The target is the nickel-type superoxide dismutase maturation protease from Streptomyces. Its binding site is mostly a strand surface with exposed hydrophobic side chains, bordered by arginines, loops and a bit of helix.

Target sequence: MTEQGREPTAPFGVAEVAGPSMYPTLRHGDQLLVHYGARVRPGHIAVLRHPLQQDLLIVKRIVEPREGGWWVLGDNPAAEGDSRVFGAVPPELLLGRVRARYRPRAAAQRSPLALASWAFGAVRPVLCDRSVSRRLRAR

The starting design is an 87-residue minibinder: MSFSPPSEEELAALARYARRRLLESDAEAIVLPLLRDGDDVTYLIAFADDDDDDGDVTYHVVAFIGGELYTLALDENGEVKDIRRHR

Predicted starting complex, target first:
């Protein structure tokens, strides 16, 4: 029996956020549900290969199409290392769309209330947000 | 411990439930935390994938159960088309 019946679904994976470029939307240590092969639109968050360091995976927000690919920006206005530095990202470097993030519990949380509060917010969907891209572009 | 891998029947039921909740919500995506025996929390993540050129809608449900990921794809009628376990 083949698994050909999976054709409508793209594979999923998990990636961990390192560094502050998507703060406050994503934080260092967040784990991301990545929907590989999913189509992206402006406002989506995607995982992609860094154009200048092909071993490095990065997470950025899709802003708009440009000649040669997607213009991508980090959500953190204080961070650099996005299309302002390396230009548009070719589609072949785009690995997938981020659908959700899991935020691990802080090691010191031990009270029942703290655990309940953490459990409620531990997994959140990552939704389209075009207002962040517009604000960063218009500056 | 109360650890037991879910059966495919259980996963399908969770996925159909999550798809129904997504449709009722009119949201792009939802996350449903569910309590199981003990202090174990199951998370269901549901969203529609409208990327198909054929116009067909696939619903994806990702279940985080007992530290494991399971993914299910459902068609427009709510029938499960694929179930996968991930690490």
């Amino acid at each position: 029996m083949t698994e050909q019946g999976r054709e409508p679904t793209a594979p999923f994976g998990v990636a961990e956020v390192a560094g502050p470029s998507m703060y406050p939307t994503l934080r260092h240590g967040d784990q991301l549900l990545v929907h590989y092969g999913a189509r992206v639109r402006p406002g989506h968050i995607a995982v992609l290969r860094h154009p200048l360091q092909q071993d490095l995976l990065i997470v950025k927000r899709i802003v708009e199409p440009r000649e040669g690919g997607w213009w991508v920006l980090g959500d953190n206005p204080a961070a650099e290392g996005d299309s302002r530095v390396f230009g548009a990202v070719p589609p072949e470097l785009l690995l997938g769309r981020v659908r959700a993030r899991y935020r691990p519990r802080a090691a010191a949380q031990r009270s029942p209330l703290a655990l309940a509060s953490w459990a409620f917010g531990a997994v959140r969907p990552v939704l389209c947000d075009r207002s962040v891209s517009r604000r960063l572009r218009a500056r | 411990m109360s650890f037991s891998p879910p059966s495919e029947e259980e996963l399908a039921a969770l996925a159909r439930y999550a798809r129904r909740r997504l449709l009722e919500s009119d949201a792009e995506a939802i996350v449903l935390p569910l309590l199981r025996d003990g202090d174990d929390v199951t998370y269901l993540i549901a969203f529609a994938d409208d990327d198909d050129d054929d116009g067909d809608v696939t619903y994806h449900v990702v279940a985080f159960i007992g530290g494991e990921l399971y993914t299910l794809a459902l068609d427009e009628n709510g029938e499960v088309k694929d179930i996968r376990r991930h690490r």

Every structure and outcome here is a model's prediction, and none is a laboratory measurement. Each mutant is built on and compared with the baseline, the best design so far.

What does Y43E+D50F do? Binder Tyr43, on strand 2, lies against target Val123 and hydrogen-bonds to the target's Ala119 backbone, while loop residue Asp50 grazes target Arg41. The mutant ranks far lower, and the model cannot place it reliably. Trading a ring for a charge beside nonpolar residues may be costly, but the two mutations cannot be separated.

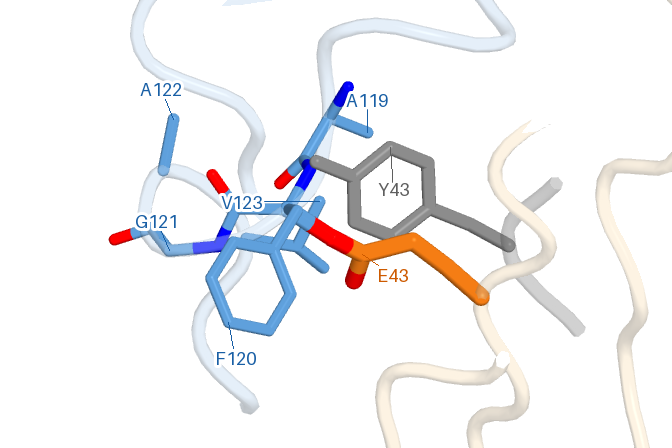
Y43E near target Ala119 and Val123, with the old side chain gray, the new one orange and target residues blue. Only one of the repeated predictions is pictured each time, with dashes for its possible hydrogen bonds; the discussion ignores those that don't recur across predictions.

How does D50E+D82L fare? Binder Asp50 only brushes target Arg41, and Asp82, on strand 5, sits near the like charge of target Glu3. The modelled interaction gets weaker. Leu82 meets target Pro8, but Glu50 finds no lasting partner and binder Asp51 stops resting on target Arg39. Perhaps the loop's loss outweighs any relief from repulsion.

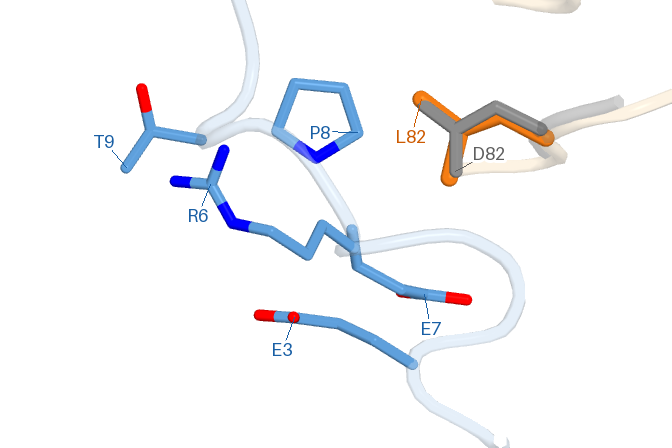
D82L near target Glu3 and Pro8.

What about Y43P, which replaces the binder tyrosine touching target Ala119 and Val123? It ranks lower. Pro43 reaches target Trp118 and Val123, but the binder shifts, losing its hydrogen bonds to target Ala119 and Cys128. Proline has no backbone NH and generally suits strands poorly, which may explain the movement.

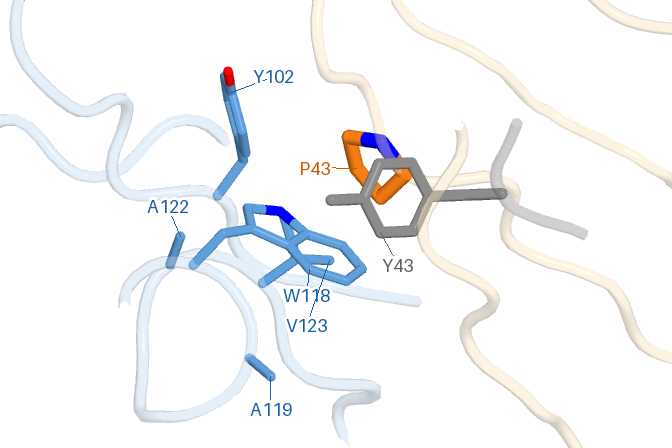
Y43P beside target Trp118, Ala119 and Val123.

What happens with R84H+H86I? On binder strand 5, Arg84 and His86 make only glancing contact with target Pro11 and Phe12, respectively. The mutant ranks higher and becomes the baseline. His84 settles against target Thr9 and Ala10, and Ile86 against Phe12. Closer packing plausibly outweighs two lost contacts, binder Asp53 with target Arg39 and binder His60 with target His35, though the credit belongs to the pair.

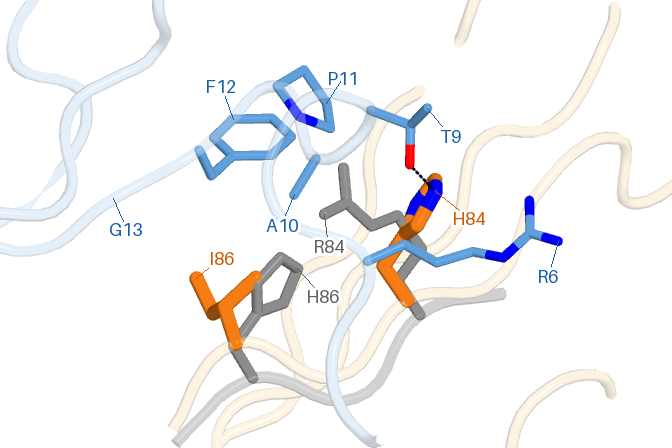
R84H+H86I along target Thr9 to Gly13.

How does the interface respond to V31L? Binder Val31, on strand 1, spans target Val123, Arg124 and Pro125. The ranking is essentially unchanged, so valine stays. Leu31 keeps only Arg124, but binder Ile45 trades target Ala100 for Pro125, and binder Phe64 picks up Val123. The hydrophobic patch seems able to rearrange.

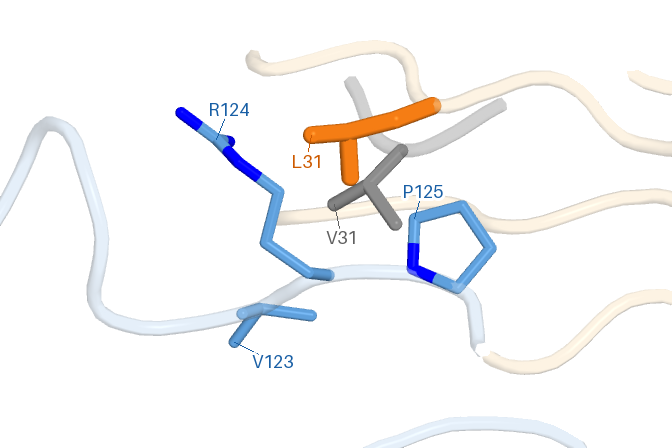
V31L facing target Val123, Arg124 and Pro125.

What follows from E28R? In a binder loop, Glu28 forms a salt bridge with target Arg97 and leans on target Leu127. The modelled interaction weakens. Arg28 holds nothing consistently, as might be expected of a positive charge facing another, and contacts gained elsewhere do not compensate.

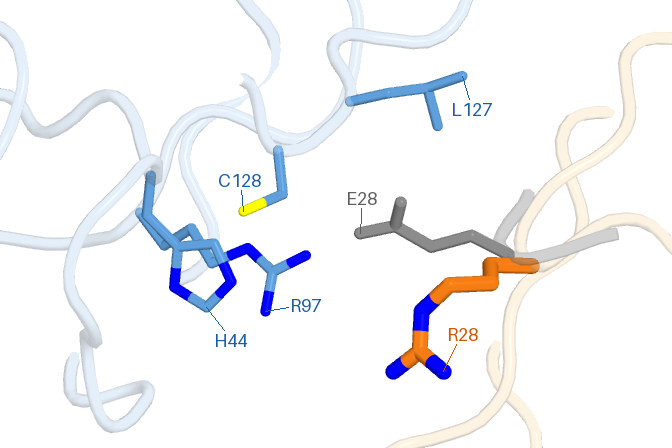
E28R near target Arg97 and Leu127.

Where does T71L+R85V land? Binder Thr71, on strand 4, touches target Phe12, while Arg85 has no regular partner. It lands below the baseline. Leu71 keeps Phe12 and adds target Ala10, and Val85 remains unengaged. These contacts do not explain the drop, and either mutation could be responsible.

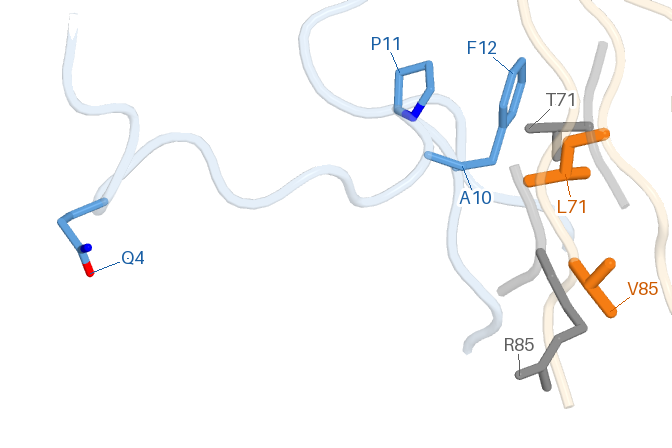
T71L+R85V near target Ala10, Pro11 and Phe12.

And E28K+H84V? Binder Glu28 engages target Arg97 and Leu127, and His84 lies along target Thr9 and Ala10. This mutant ranks lower. Lys28 loses both partners, and Val84 retains only Ala10. The charge reversal is a likely contributor, given E28R, although valine's smaller footprint may also count.

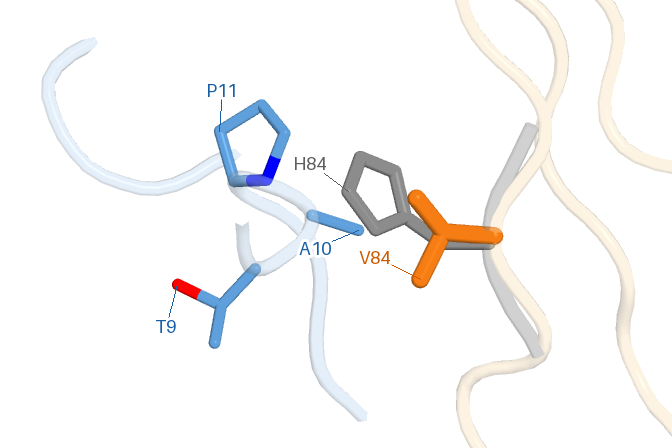
H84V beside target Thr9, Ala10 and Pro11.

What comes of I86G, where the binder's isoleucine rests on target Phe12? The modelled interaction gets weaker. Gly86 has no side chain to offer the ring, and a restored salt bridge from binder Asp53 to target Arg39 does not make up for it. The isoleucine's packing appears useful, though glycine may also loosen the strand.

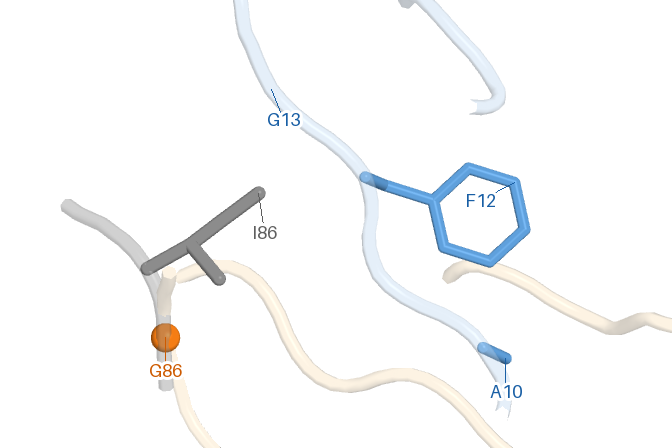
I86G near target Phe12 and Gly13.

How about T71S, which removes a methyl group from a binder residue touching target Phe12? The modelled interaction gets stronger, and Ser71 is carried into the new baseline. It still touches Phe12, so the contacts offer no clear explanation. A smaller side chain may simply fit more easily beside the ring.

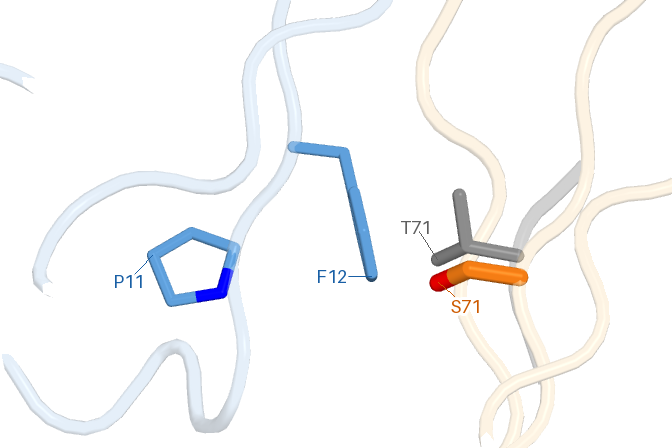
T71S beside target Pro11 and Phe12.

What is the effect of E28Y+Y43D? Binder Glu28 contacts target Arg97 and Leu127 and hydrogen-bonds to the target's Cys128 backbone, while Tyr43 holds target Ala119 and Val123. The ranking falls sharply. The binder shifts, with Tyr28 hydrogen-bonding to target Arg99 and touching Pro125, and Asp43 left unpartnered. Disturbing two anchors together probably costs more than the new contacts return.

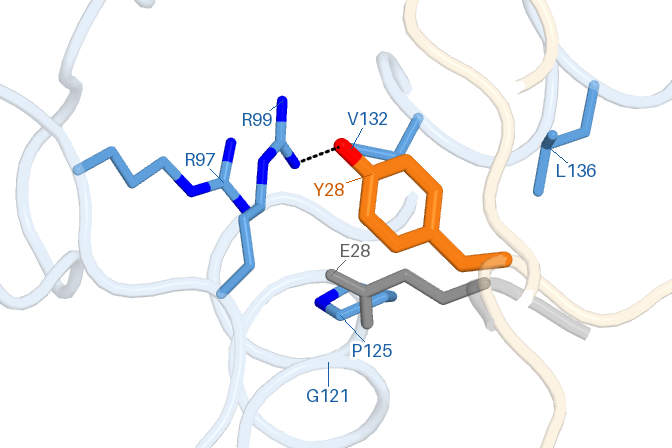
E28Y near target Arg97, Arg99 and Pro125, with the baseline binder superimposed on the mutant.

What does V31N make of the binder valine's place against target Val123, Arg124 and Pro125? The mutant ranks lower. Asn31 touches Val123 and hydrogen-bonds to its backbone, but lets go of the other two. Since leucine is tolerated, the likely problem is a polar amide on a largely nonpolar patch.

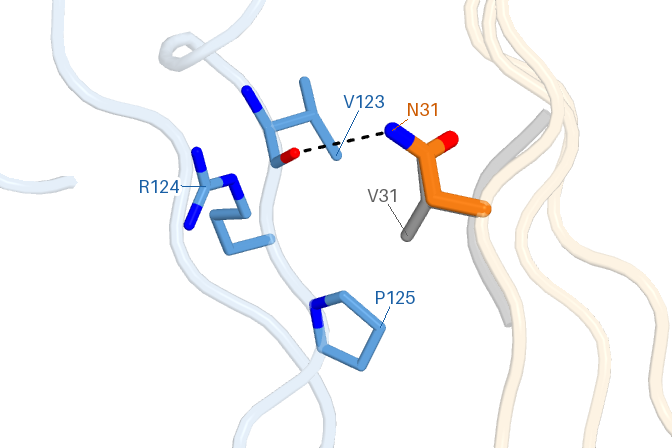
V31N against target Val123, Arg124 and Pro125.

How does E28Y+S71A compare? Binder Glu28 reaches target Arg97, Leu127 and Cys128, and Ser71 adjoins target Phe12. A weaker modelled interaction results. Ala71 preserves the Phe12 contact, whereas Tyr28 finds no stable hold. That points toward the missing glutamate, although the serine's hydroxyl could matter too.

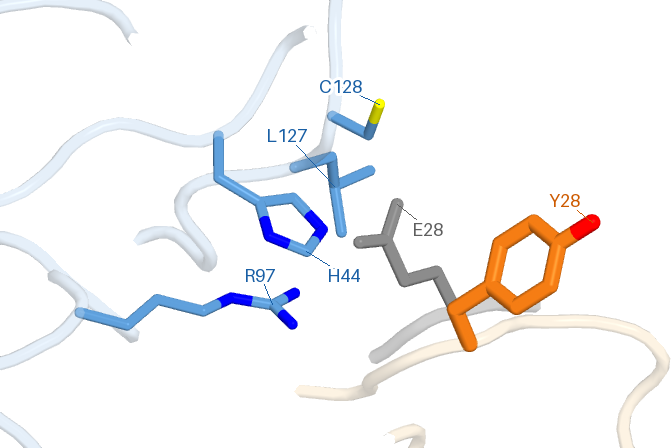
E28Y near target Arg97, Leu127 and Cys128.

What happens with E28Q+A48L? Binder Glu28 has the same three target partners, and Ala48, on strand 2, skims target Arg99. The mutant ranks lower, and neither new side chain stays on the target. Glutamine has nearly glutamate's shape, which suggests that the charge matters, though Leu48 could share the blame.

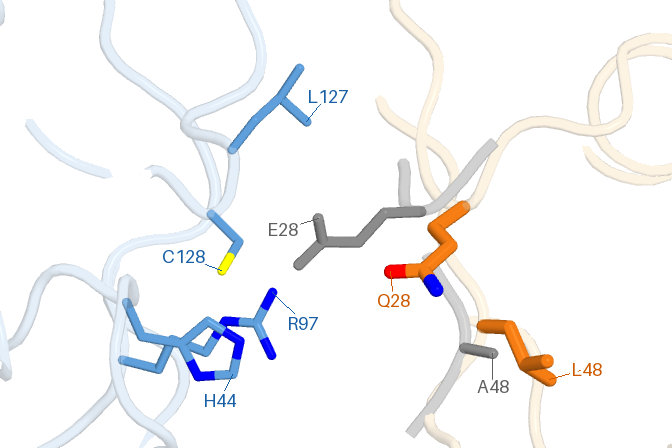
E28Q+A48L, with target Arg97, Leu127 and Cys128.

What about D52E, at a binder loop position with no persistent target contact? The ranking holds level, and Asp52 stays. Glu52 is equally unengaged, so a longer side chain with the same charge presumably changes little.

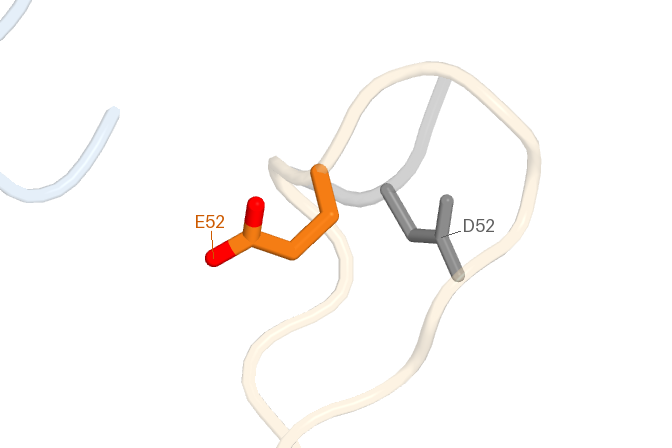
D52E, with no target residue near enough to draw.

Where does Y43F+D50E rank? Binder Tyr43 contacts target Val123 and the Ala119 backbone, and in this baseline Asp50 forms a salt bridge with target Arg41. It ranks about even, leaving the baseline in place. Phe43 nestles among target Trp118, Ala119, Ala122 and Val123, suggesting that the ring matters more than the hydroxyl. Glu50 loses its bridge while binder Asp49 gains one with target Arg99, so gains and losses may cancel.

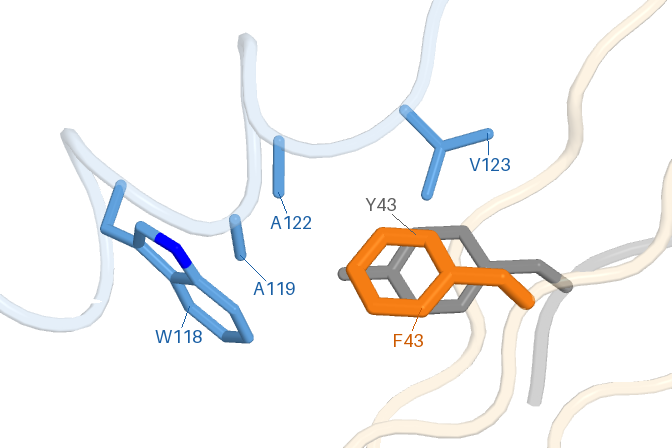
Y43F among target Trp118, Ala119, Ala122 and Val123.

What does A29L do, given that this binder loop alanine only lightly touches target Pro125 and Leu127? The modelled interaction becomes much weaker. The binder adopts a different pose, in which Leu29 merely grazes target Ala10. The original arrangement probably lacks room for leucine, so a light contact need not mean spare space.

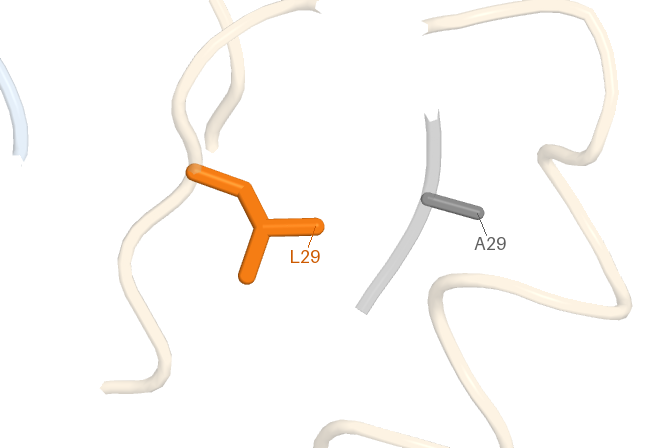
A29L, with the baseline binder superimposed on the mutant and no target residue near enough to draw.

How does V31M+I45Y turn out? Binder Val31 covers target Val123, Arg124 and Pro125, and Ile45, on strand 2, meets target Leu33, Ala100 and Val123. The mutant ranks far lower. Met31 keeps all three partners, and Tyr45 touches target Leu33, Arg99, Ala100 and Pro125, hydrogen-bonding to the Arg99 backbone. Yet binder Glu28 loses target Leu127 and Cys128. The combined bulk may push that anchor out of place.

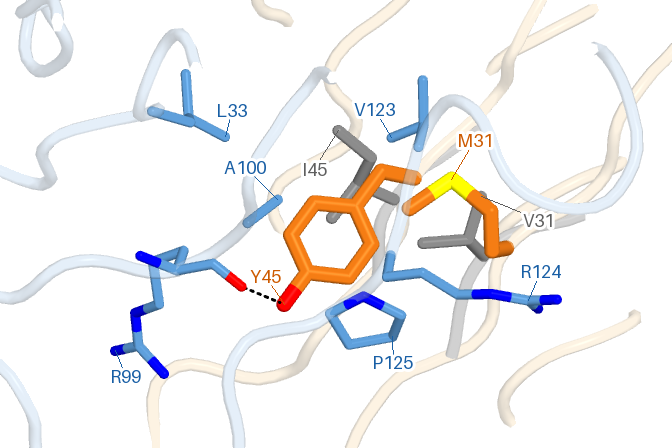
V31M+I45Y among target Leu33, Arg99, Ala100 and Val123 to Pro125.

What is the result of E28D+I86R? Binder Glu28 engages target Arg97, Leu127 and Cys128, and Ile86 sits against target Phe12. The modelled interaction is weaker. Asp28 keeps the charge but none of the contacts, perhaps because it is too short, and Arg86 touches target Gly13 instead of Phe12. Either loss could account for the drop.

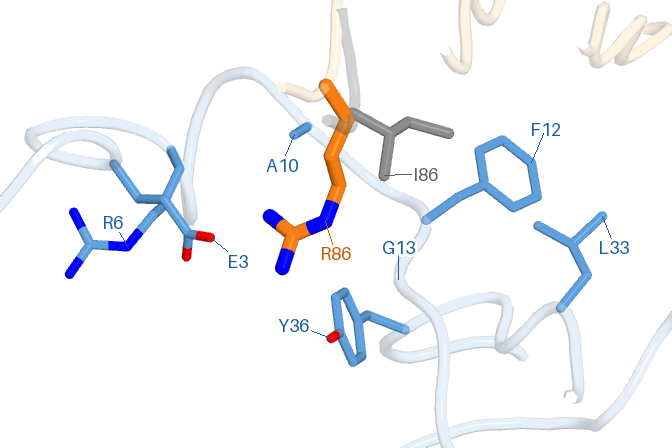
I86R near target Phe12 and Gly13.

The best design overall carries T71S+R84H+H86I. It ranks far higher than the start, and its interface is predicted with confidence.

Final sequence: MSFSPPSEEELAALARYARRRLLESDAEAIVLPLLRDGDDVTYLIAFADDDDDDGDVTYHVVAFIGGELYSLALDENGEVKDIHRIR

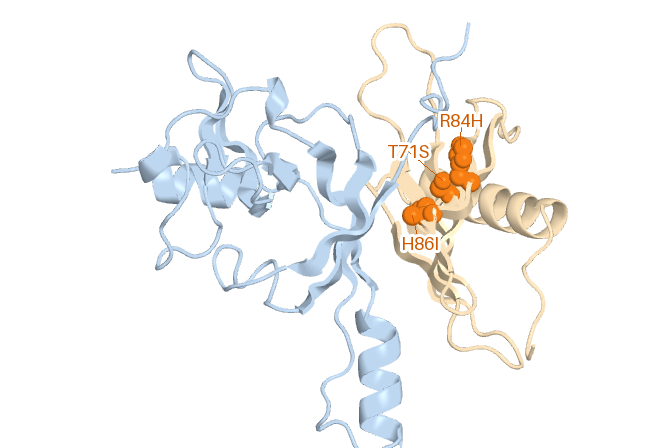
The final complex, with the target pale blue, the binder pale orange and side chains that differ from the start as orange spheres.

The predictions favor a binder that surrounds target Phe12, here with Phe47, His60, Val62, Ser71 and Ile86. Of these, the mutants support a small serine at 71 and a hydrophobic side chain at 86. His84 accompanies Ile86, but its own contribution is unresolved.

Across the target's surface from Ala119 to Pro125, the predictions favor an aromatic ring at binder position 43, valine or leucine at 31, and keeping Ile45, which also reaches target Leu33 and Ala100. At the rim, they favor glutamate at binder position 28, with the charge and reach to pair with target Arg97. Binder Asp50 and Asp51 meet target Arg41 and Arg39, though that loop's contacts vary between models.

The changes to avoid, on these predictions, are replacing binder Glu28, enlarging Ala29, putting asparagine at 31, proline or an acid at 43 or glycine at 86, and adding bulk at 31 and 45 together. New contacts often accompany a lower ranking, so each is best judged alongside what it displaces.